# Designing a nanobody against a Halobacillus G39P domain protein

The target is the replicative helicase inhibitor G39P N-terminal domain-containing protein from Halobacillus.

Target sequence: MKYDEAVEVLETMEELFNGKFKITKRKLDVFVPELERMAFIPVMEKLFDYAVVHPFPPTLSDIAVYEPKPNDHLEKMRQWDEEAAKVPEETKRLFEEKFNELLRKVSK

Starting nanobody binder, numbered sequentially: QVQLVESGGALVQPGGSLRLSCAASGFTFPILIMRWYRQAPGKEREWVAGMIVKLDYISYEDSVKGRFTISRDDARNTVYLQMNSLKPEDTAVYYCNVQAGSNYWGQGTQVTVSS

Folding the sequences together gives this model.
């Protein structure tokens, strides 16, 4: 994922766990390079799946989804494309708007 | 003061239904996440259902999917767990958890499913 996407993951974690997770320069320096090796959408989905279950912040390993090997990658991408194709464009826009509202509370 | 008040726990027969409520008050931060857990005697506490409020992102533990429904009433700051087709293995103390700046827990409500 790109740098801005990695920062969005960390800001989302801070918003979801703001009493237990805080962004620091040290966390950015350590976490962003590792997040840049991961896929943004799958990491965000794992973060949400983790957050509805656990009242404490995840480690990076709890939400990590690295760029998969070609055969696993092709199957996961095909499943995502099928799922994305089922979601109307209006629904995707509304989801992104709600998500961005959550992120605005973290970003200044 | 922050308070979570759980209610709706009862004794019911198998196949019956209950609606649990968790009324939240006194919060100074927006409620971000609402969760239900349960604990049967002699077992570890297990997650049942959860919601990220602003996203309407809802998820269920596999054994309750299709039988339980989490919902909320924003005006009353209350989360519900509608439990249908209850089974003896659903017998437990049910706990509400709310995340708003910190994590807050209710005291639990007893659900008993027995003949």
């Amino acid at each position: 994922m790109k740098y801005d996407e990695a920062v969005e993951v960390l800001e989302t974690m801070e918003e979801l766990f703001n009493g237990k997770f805080k962004i620091t320069k040290r966390k950015l320096d350590v976490f962003v390079p590792e997040l840049e090796r991961m896929a943004f959408i799958p990491v965000m989905e794992k973060l949400f799946d983790y957050a509805v279950v656990h009242p404490f912040p995840p480690t990076l390993s709890d939400i990590a989804v690295y760029e998969p090997k070609p055969n696993d990658h092709l199957e996961k991408m095909r499943q995502w494309d099928e799922e994305a194709a089922k979601v109307p464009e209006e629904t995707k826009r509304l989801f992104e708007e709600k998500f961005n509202e959550l992120l605005r509370k973290v970003s200044k | 003061q922050v308070q979570l008040v759980e209610s709706g726990g009862a004794l019911v027969q198998p196949g019956g239904s209950l609606r649990l409520s968790c009324a939240a008050s006194g919060f100074t931060f927006p409620i971000l996440i609402m969760r239900w857990y349960r604990q049967a005697p002699g077992k570890e506490r297990e997650w049942v259902a959860g919601m990220i409020v602003k996203l309407d992102y809802i998820s269920y533990e596999d054994s309750v999917k299709g039988r339980f429904t989490i919902s909320r009433d924003d005006a009353r700051n209350t989360v519900y767990l509608q439990m249908n087709s209850l089974k003896p293995e659903d017998t437990a103390v049910y706990y509400c958890n709310v995340q708003a700046g910190s994590n807050y827990w209710g005291q639990g409500t007893q659900v008993t499913v027995s003949s």

All structures and effects described here are model predictions, and no binding was measured.

## Round 1: L32T + Y57D

Binder Leu32 grazes target Glu15 and Leu16, while binder Tyr57 packs against target Phe48, Asp49 and Val52 and hydrogen-bonds to Asp49. For predicted binding, the pair is very harmful, so the parent sequence (the best design so far) stands.

No reliable pose emerges. Aspartate probably sacrifices ring packing and repels target Asp49.

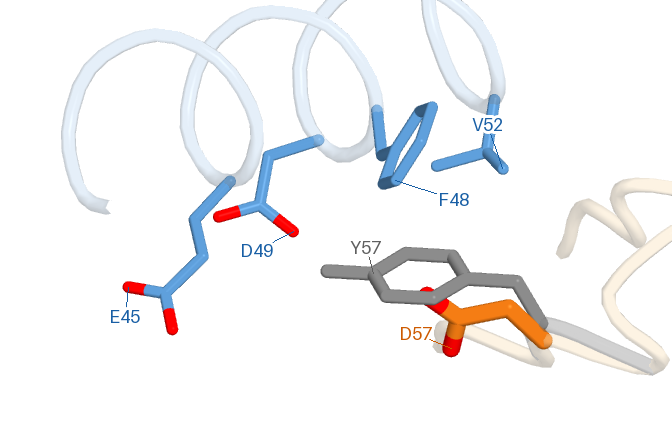
Y57D overlaid on the parent pose near target Phe48, Asp49 and Val52, with the old side chain gray, the new orange and target residues blue. These views use one predicted model apiece and draw its polar contacts as dashes; a bond that most other predictions lack is treated as absent in the text.

## Round 2: L55M + G101F

Binder Leu55 rests on target Phe48 and Lys98, and the binder's Gly101 backbone hydrogen-bonds to target Asn18. Following these changes, predicted binding is reduced, and both are dropped.

Methionine packs against target Phe48 and Phe99, but phenylalanine merely brushes Asn18. The lost hydrogen bond may explain the decline.

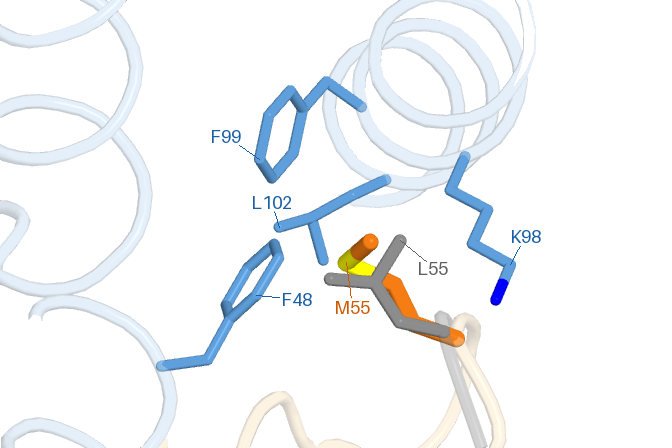
L55M beside target Phe48, Lys98 and Phe99.

## Round 3: G50F + L55F

Binder Gly50 lightly touches target Val52, and binder Leu55 meets target Phe48 and Lys98. Compared with the parent sequence, this pair is predicted to reduce affinity sharply and is discarded.

The model cannot place the binder confidently. A ring replacing glycine may crowd target Val52.

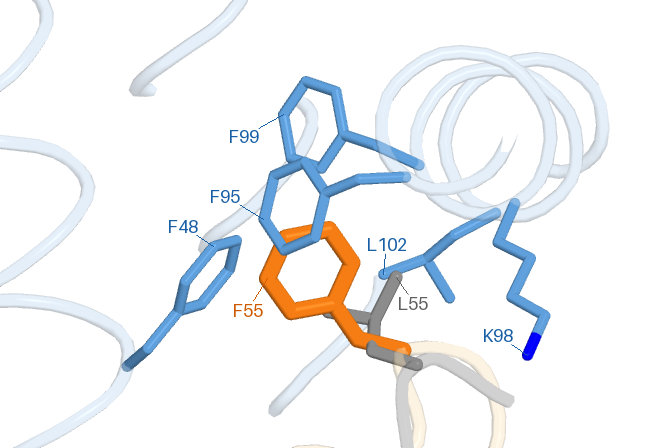
L55F overlaid on the parent pose near target Phe48, Lys98 and Phe99.

## Round 4: I33L + G50F

Binder Ile33, in CDR1, packs against target Leu16 and Ala51; binder Gly50 borders target Val52. Introducing these changes greatly decreases predicted affinity, and neither is kept.

The pose is again uncertain. G50F, shared with round 3, is the likelier culprit, although it is never tested alone.

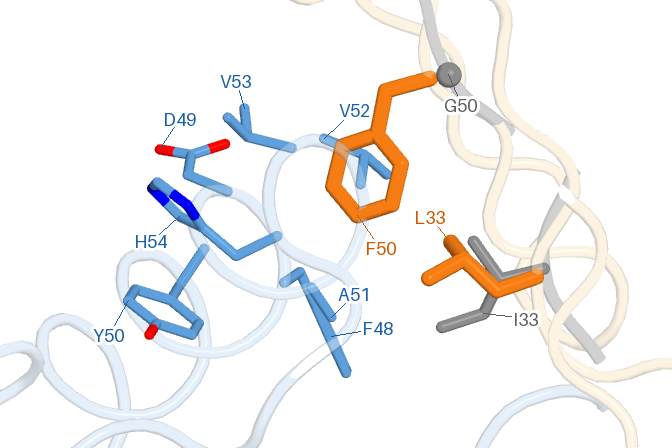
I33L + G50F overlaid on the parent pose near target Ala51 and Val52.

## Round 5: R35G + G50Q

Binder Arg35 hydrogen-bonds to the backbone of target Ala51 and His54 and packs against target Val52 and Pro55. Binder Gly50 skims that same valine. Per the model, binding moves far downward, so the parent sequence stays.

No dependable pose remains. Glycine cannot supply arginine's side-chain bonds, and glutamine may add crowding.

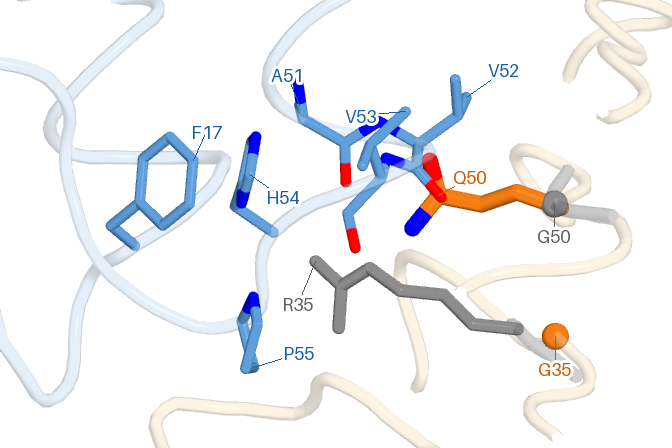
R35G + G50Q overlaid on the parent pose near target Ala51, Val52 and His54.

## Round 6: G50D + N103G

Binder Gly50 adjoins target Val52, while binder Asn103, in CDR3, packs against target Pro55 and hydrogen-bonds to its backbone. Given these changes, the model expects greatly diminished binding, and they are set aside.

The binder has no clear placement. Burying a charge against valine is probably costly, and glycine removes the side chain that met the proline.

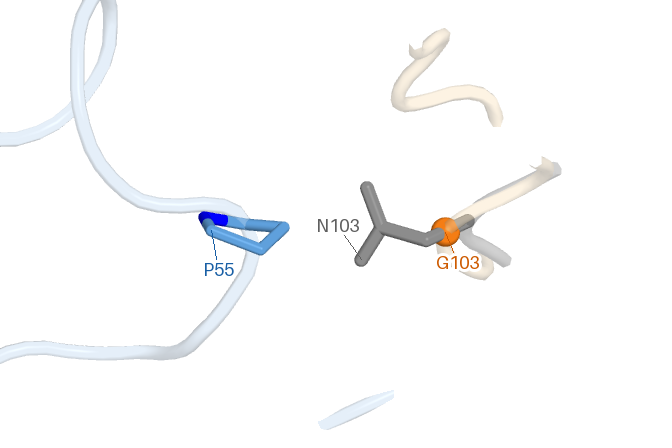
N103G overlaid on the parent pose beside target Pro55.

## Round 7: R35Q + G101L

Binder Arg35 bonds to the backbone of target Ala51 and His54, and binder Gly101 bonds to target Asn18. For modelled binding, the combination is severely detrimental and is dropped.

No convincing complex forms. Glutamine can donate hydrogen bonds but may lack arginine's reach, while leucine may fit poorly beside Asn18.

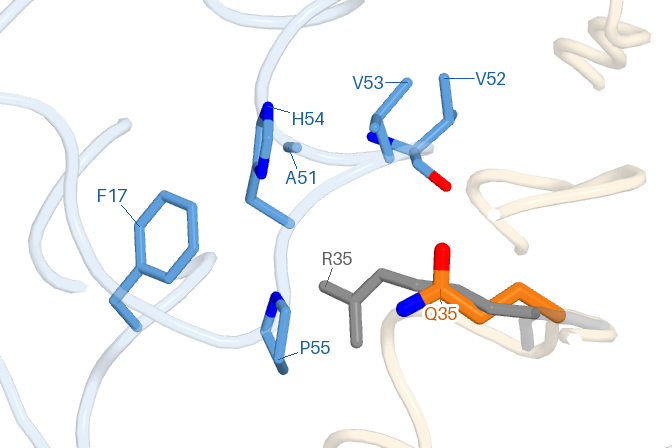
R35Q overlaid on the parent pose near target Ala51, His54 and Pro55.

## Round 8: Y57L + S59D

In CDR2, binder Tyr57 covers target Phe48, Asp49 and Val52, and binder Ser59 just reaches that valine. After these changes, predicted binding is much reduced, leaving the parent sequence in place.

The model settles on no firm pose. Leucine cannot reproduce tyrosine's hydrogen bond to target Asp49, and the new aspartate may repel that residue.

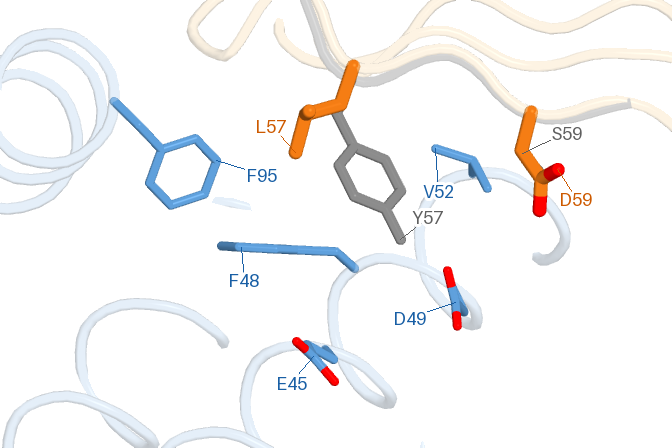
Y57L + S59D overlaid on the parent pose near target Phe48, Asp49 and Val52.

## Round 9: R35E + G50Y

Binder Arg35 and Gly50 both touch target Val52, with arginine also bonding to the neighboring backbone. This pair is predicted to lower affinity steeply and is discarded.

No trustworthy pose results. Glutamate cannot donate hydrogen bonds to backbone carbonyls, and tyrosine is probably too bulky.

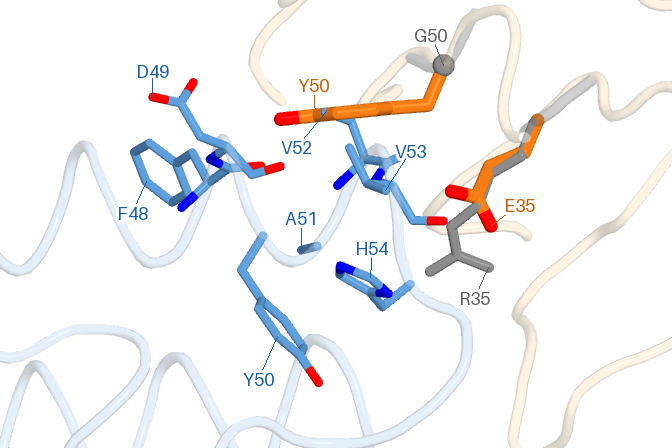
R35E + G50Y overlaid on the parent pose near target Ala51, Val52 and His54.

## Round 10: R35H + I52L

Binder Arg35 holds the backbone of target Ala51 and His54; binder Ile52 nestles against target Leu16, Phe48 and Val52. Introducing the pair greatly decreases expected affinity, and neither change survives.

The placement is unresolved. Histidine may be too short to bridge the backbone sites, and leucine branches differently from isoleucine.

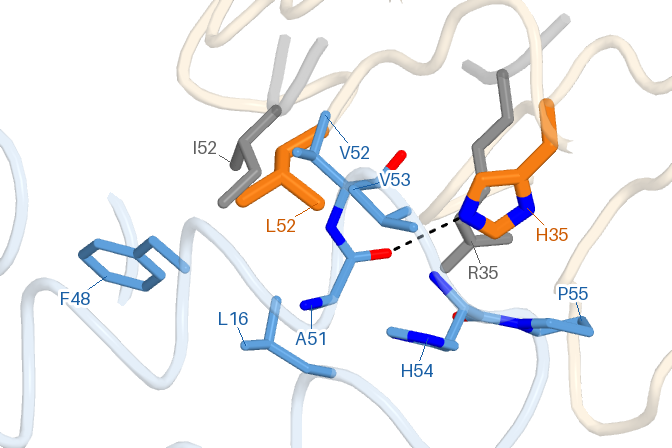
R35H + I52L near target Leu16, Phe48, Ala51 and His54.

## Round 11: L55W + S59R

Binder Leu55 lies against target Phe48 and Lys98, and binder Ser59 grazes target Val52. Per the model, binding moves upward, and this variant becomes the parent sequence.

Tryptophan packs against Phe48, while arginine packs against Val52 and forms a salt bridge with target Asp49. Charge pairing and a broader ring plausibly outweigh the loss of binder Ile33's contact with target Ala51.

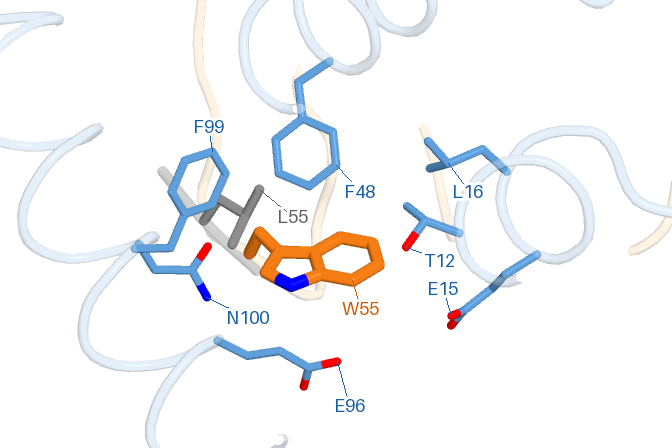
L55W near target Thr12, Leu16 and Phe48.

## Round 12: K54R + D56N

Binder Lys54 now forms a salt bridge with target Glu15, whereas binder Asp56 has no persistent target contact. Given these changes, the model expects essentially unaltered binding, so the parent sequence stays.

Arginine keeps the bridge and adds packing against Glu15, and asparagine makes no steady contact. Either positive side chain appears adequate.

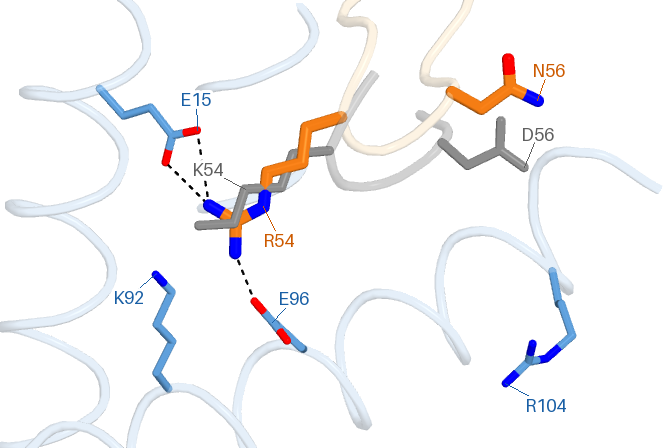
K54R + D56N with target Glu15 and Lys92.

## Round 13: L32R + Y57W

Binder Leu32 packs against target Glu15 and Leu16. Binder Tyr57 packs against target Phe48, Asp49, Val52 and Leu103, and hydrogen-bonds to Asp49 and the Glu45 backbone. For predicted binding, the pair is beneficial and is carried forward.

Arginine lies against Glu15, and binder Ile33 gains packing against Leu16. Tryptophan covers Glu45, Phe48 and Asp49, keeping the Asp49 hydrogen bond. A positive charge and a ring that donates a hydrogen bond plausibly suit these acidic surroundings.

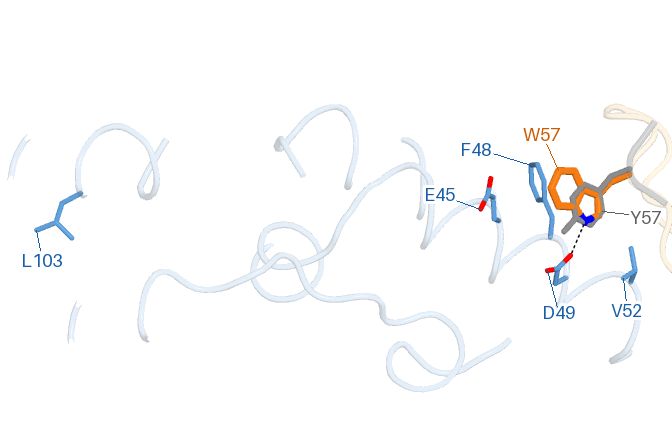
Y57W beside target Glu45, Phe48 and Asp49.

## Round 14: I33V + G101S

Binder Ile33 packs against target Leu16, while binder Gly101 now only brushes target Asn18 and Gly19. Following these changes, predicted binding is enhanced, and both join the parent sequence.

Valine lightly touches target Leu16, Ala51 and Val52. Serine restores the backbone bond to Asn18, and binder Gln99 gains packing against target Phe17, although binder Asn103 leaves target Pro55. CDR3 may be settling more favorably against the target loop.

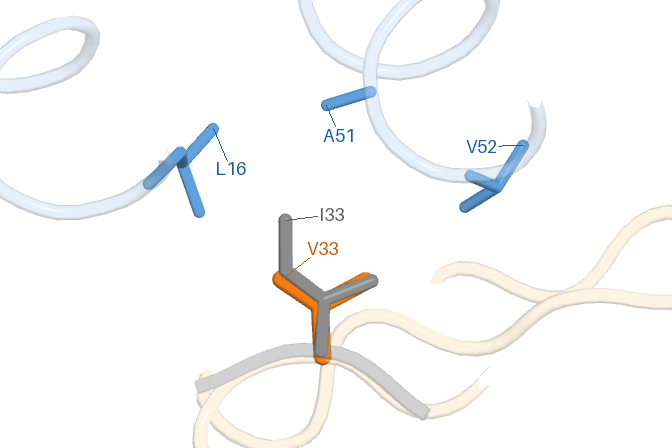
I33V near target Leu16, Ala51 and Val52, with the earlier binder overlaid on the new pose.

## Round 15: N97V + Q99F

Binder Asn97 skims target Pro55. Binder Gln99 packs against target Leu16 and Phe17 and hydrogen-bonds to the Asn18 backbone. Compared with the parent sequence, this pair is predicted to reduce affinity and is dropped.

Valine makes no lasting contact. Phenylalanine packs against Leu16, Phe17 and Asn18, and binder Trp55 reaches target Glu15, but the Asn18 bonds from binder positions 99 and 101 both disappear. Extra packing apparently cannot replace them.

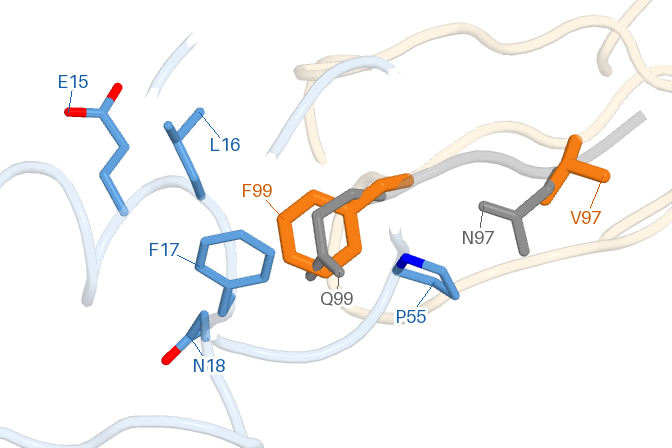
N97V + Q99F near target Leu16, Phe17, Asn18 and Pro55.

## Round 16: R35T + Q99L

Binder Arg35 bonds to the backbone of target Ala51 and His54, and binder Gln99 to that of target Asn18. Introducing these changes sharply decreases predicted affinity, and neither is kept.

The pose shifts, with threonine only grazing target Val52 and leucine target Leu16. Binder Arg32, Trp57 and Ser101 also lose contacts, suggesting that the removed hydrogen bonds help position the whole interface.

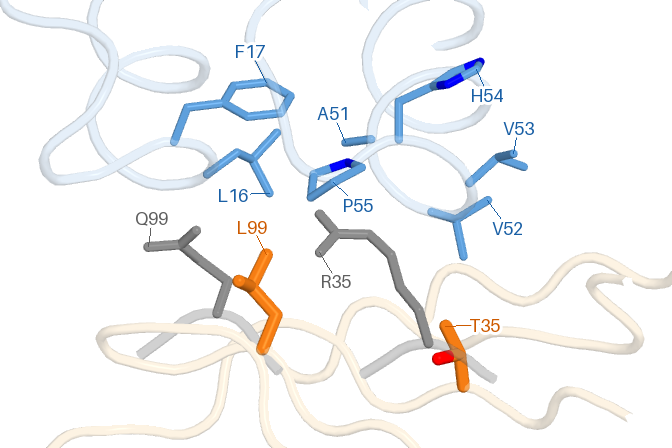
R35T + Q99L near target Leu16, Ala51, Val52 and His54.

## Round 17: W55L + W57R

Binder Trp55 rests on target Thr12 and Phe48. Binder Trp57 covers target Glu45, Phe48 and Asp49, hydrogen-bonding to the last. Per the model, binding moves downward, so both tryptophans stay.

Leucine packs against target Phe48 and Phe95, while arginine touches Phe48 and forms salt bridges with Glu45 and Asp49. However, binder Ile52 leaves target Leu16, and binder Lys54 loses its bridge to target Glu15. The large rings may support these neighboring contacts.

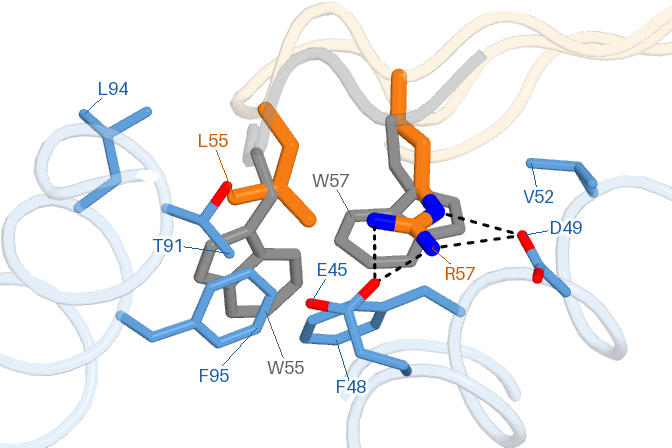
W55L + W57R near target Glu45, Phe48, Asp49 and Phe95.

## Round 18: R35L + I52V

Binder Arg35 bonds to the backbone of target Ala51 and His54, and binder Ile52 contacts target Leu16, Phe48 and Val52. Given these changes, the model expects greatly diminished binding, and both are discarded.

Leucine packs against target Val52, Val53 and Pro55 without the hydrogen bonds, and the shorter valine no longer reaches Leu16. Both losses probably contribute.

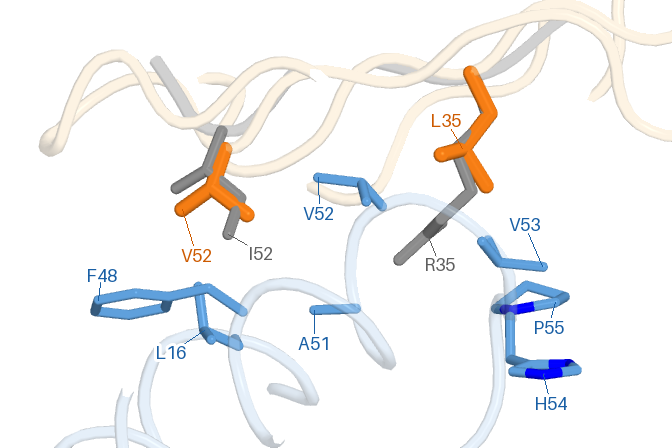
R35L + I52V near target Leu16, Phe48, Val52 and Pro55.

## What the target wants from a binder

The best design comes from round 14 and carries L32R + I33V + L55W + Y57W + S59R + G101S. Its interface is confidently modelled, and its predicted binding far exceeds that of the starting design.

Final sequence: QVQLVESGGALVQPGGSLRLSCAASGFTFPIRVMRWYRQAPGKEREWVAGMIVKWDWIRYEDSVKGRFTISRDDARNTVYLQMNSLKPEDTAVYYCNVQASSNYWGQGTQVTVSS

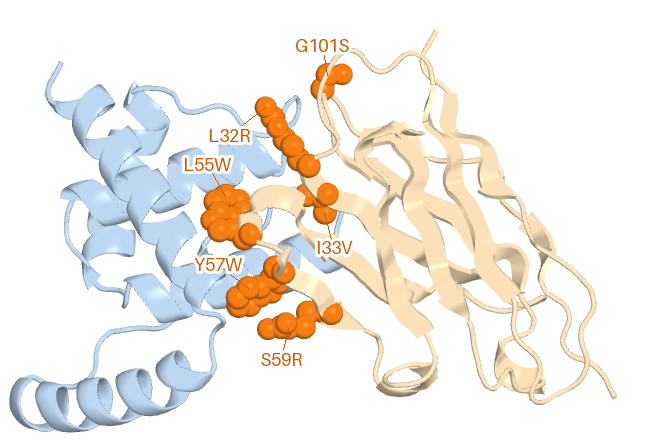
The final complex, with the target pale blue, the binder pale orange and side chains differing from the start as orange spheres.

Because changes come in pairs, individual contributions remain inferences. The predictions favor hydrogen bonds to the target's backbone: binder Arg35 to Ala51 and His54, framework Tyr37 and Trp47 to Val53 and Val52 respectively, and Gln99 to Asn18. Binder Ser101 also bonds to Asn18 through its own backbone.

They favor covering the hydrophobic patch around target Leu16, Phe48 and Val52 with binder Ile52, Trp55 and Trp57. At the acidic edges, they favor positive side chains, with binder Arg32 and either Lys54 or Arg54 facing target Glu15, and binder Arg59 facing target Asp49.

The predictions argue against replacing binder Arg35 or enlarging binder Gly50, since every such variant fares far worse. They also disfavor aspartate near target Asp49, hydrophobic replacements for binder Gln99 and bulky side chains at binder position 101.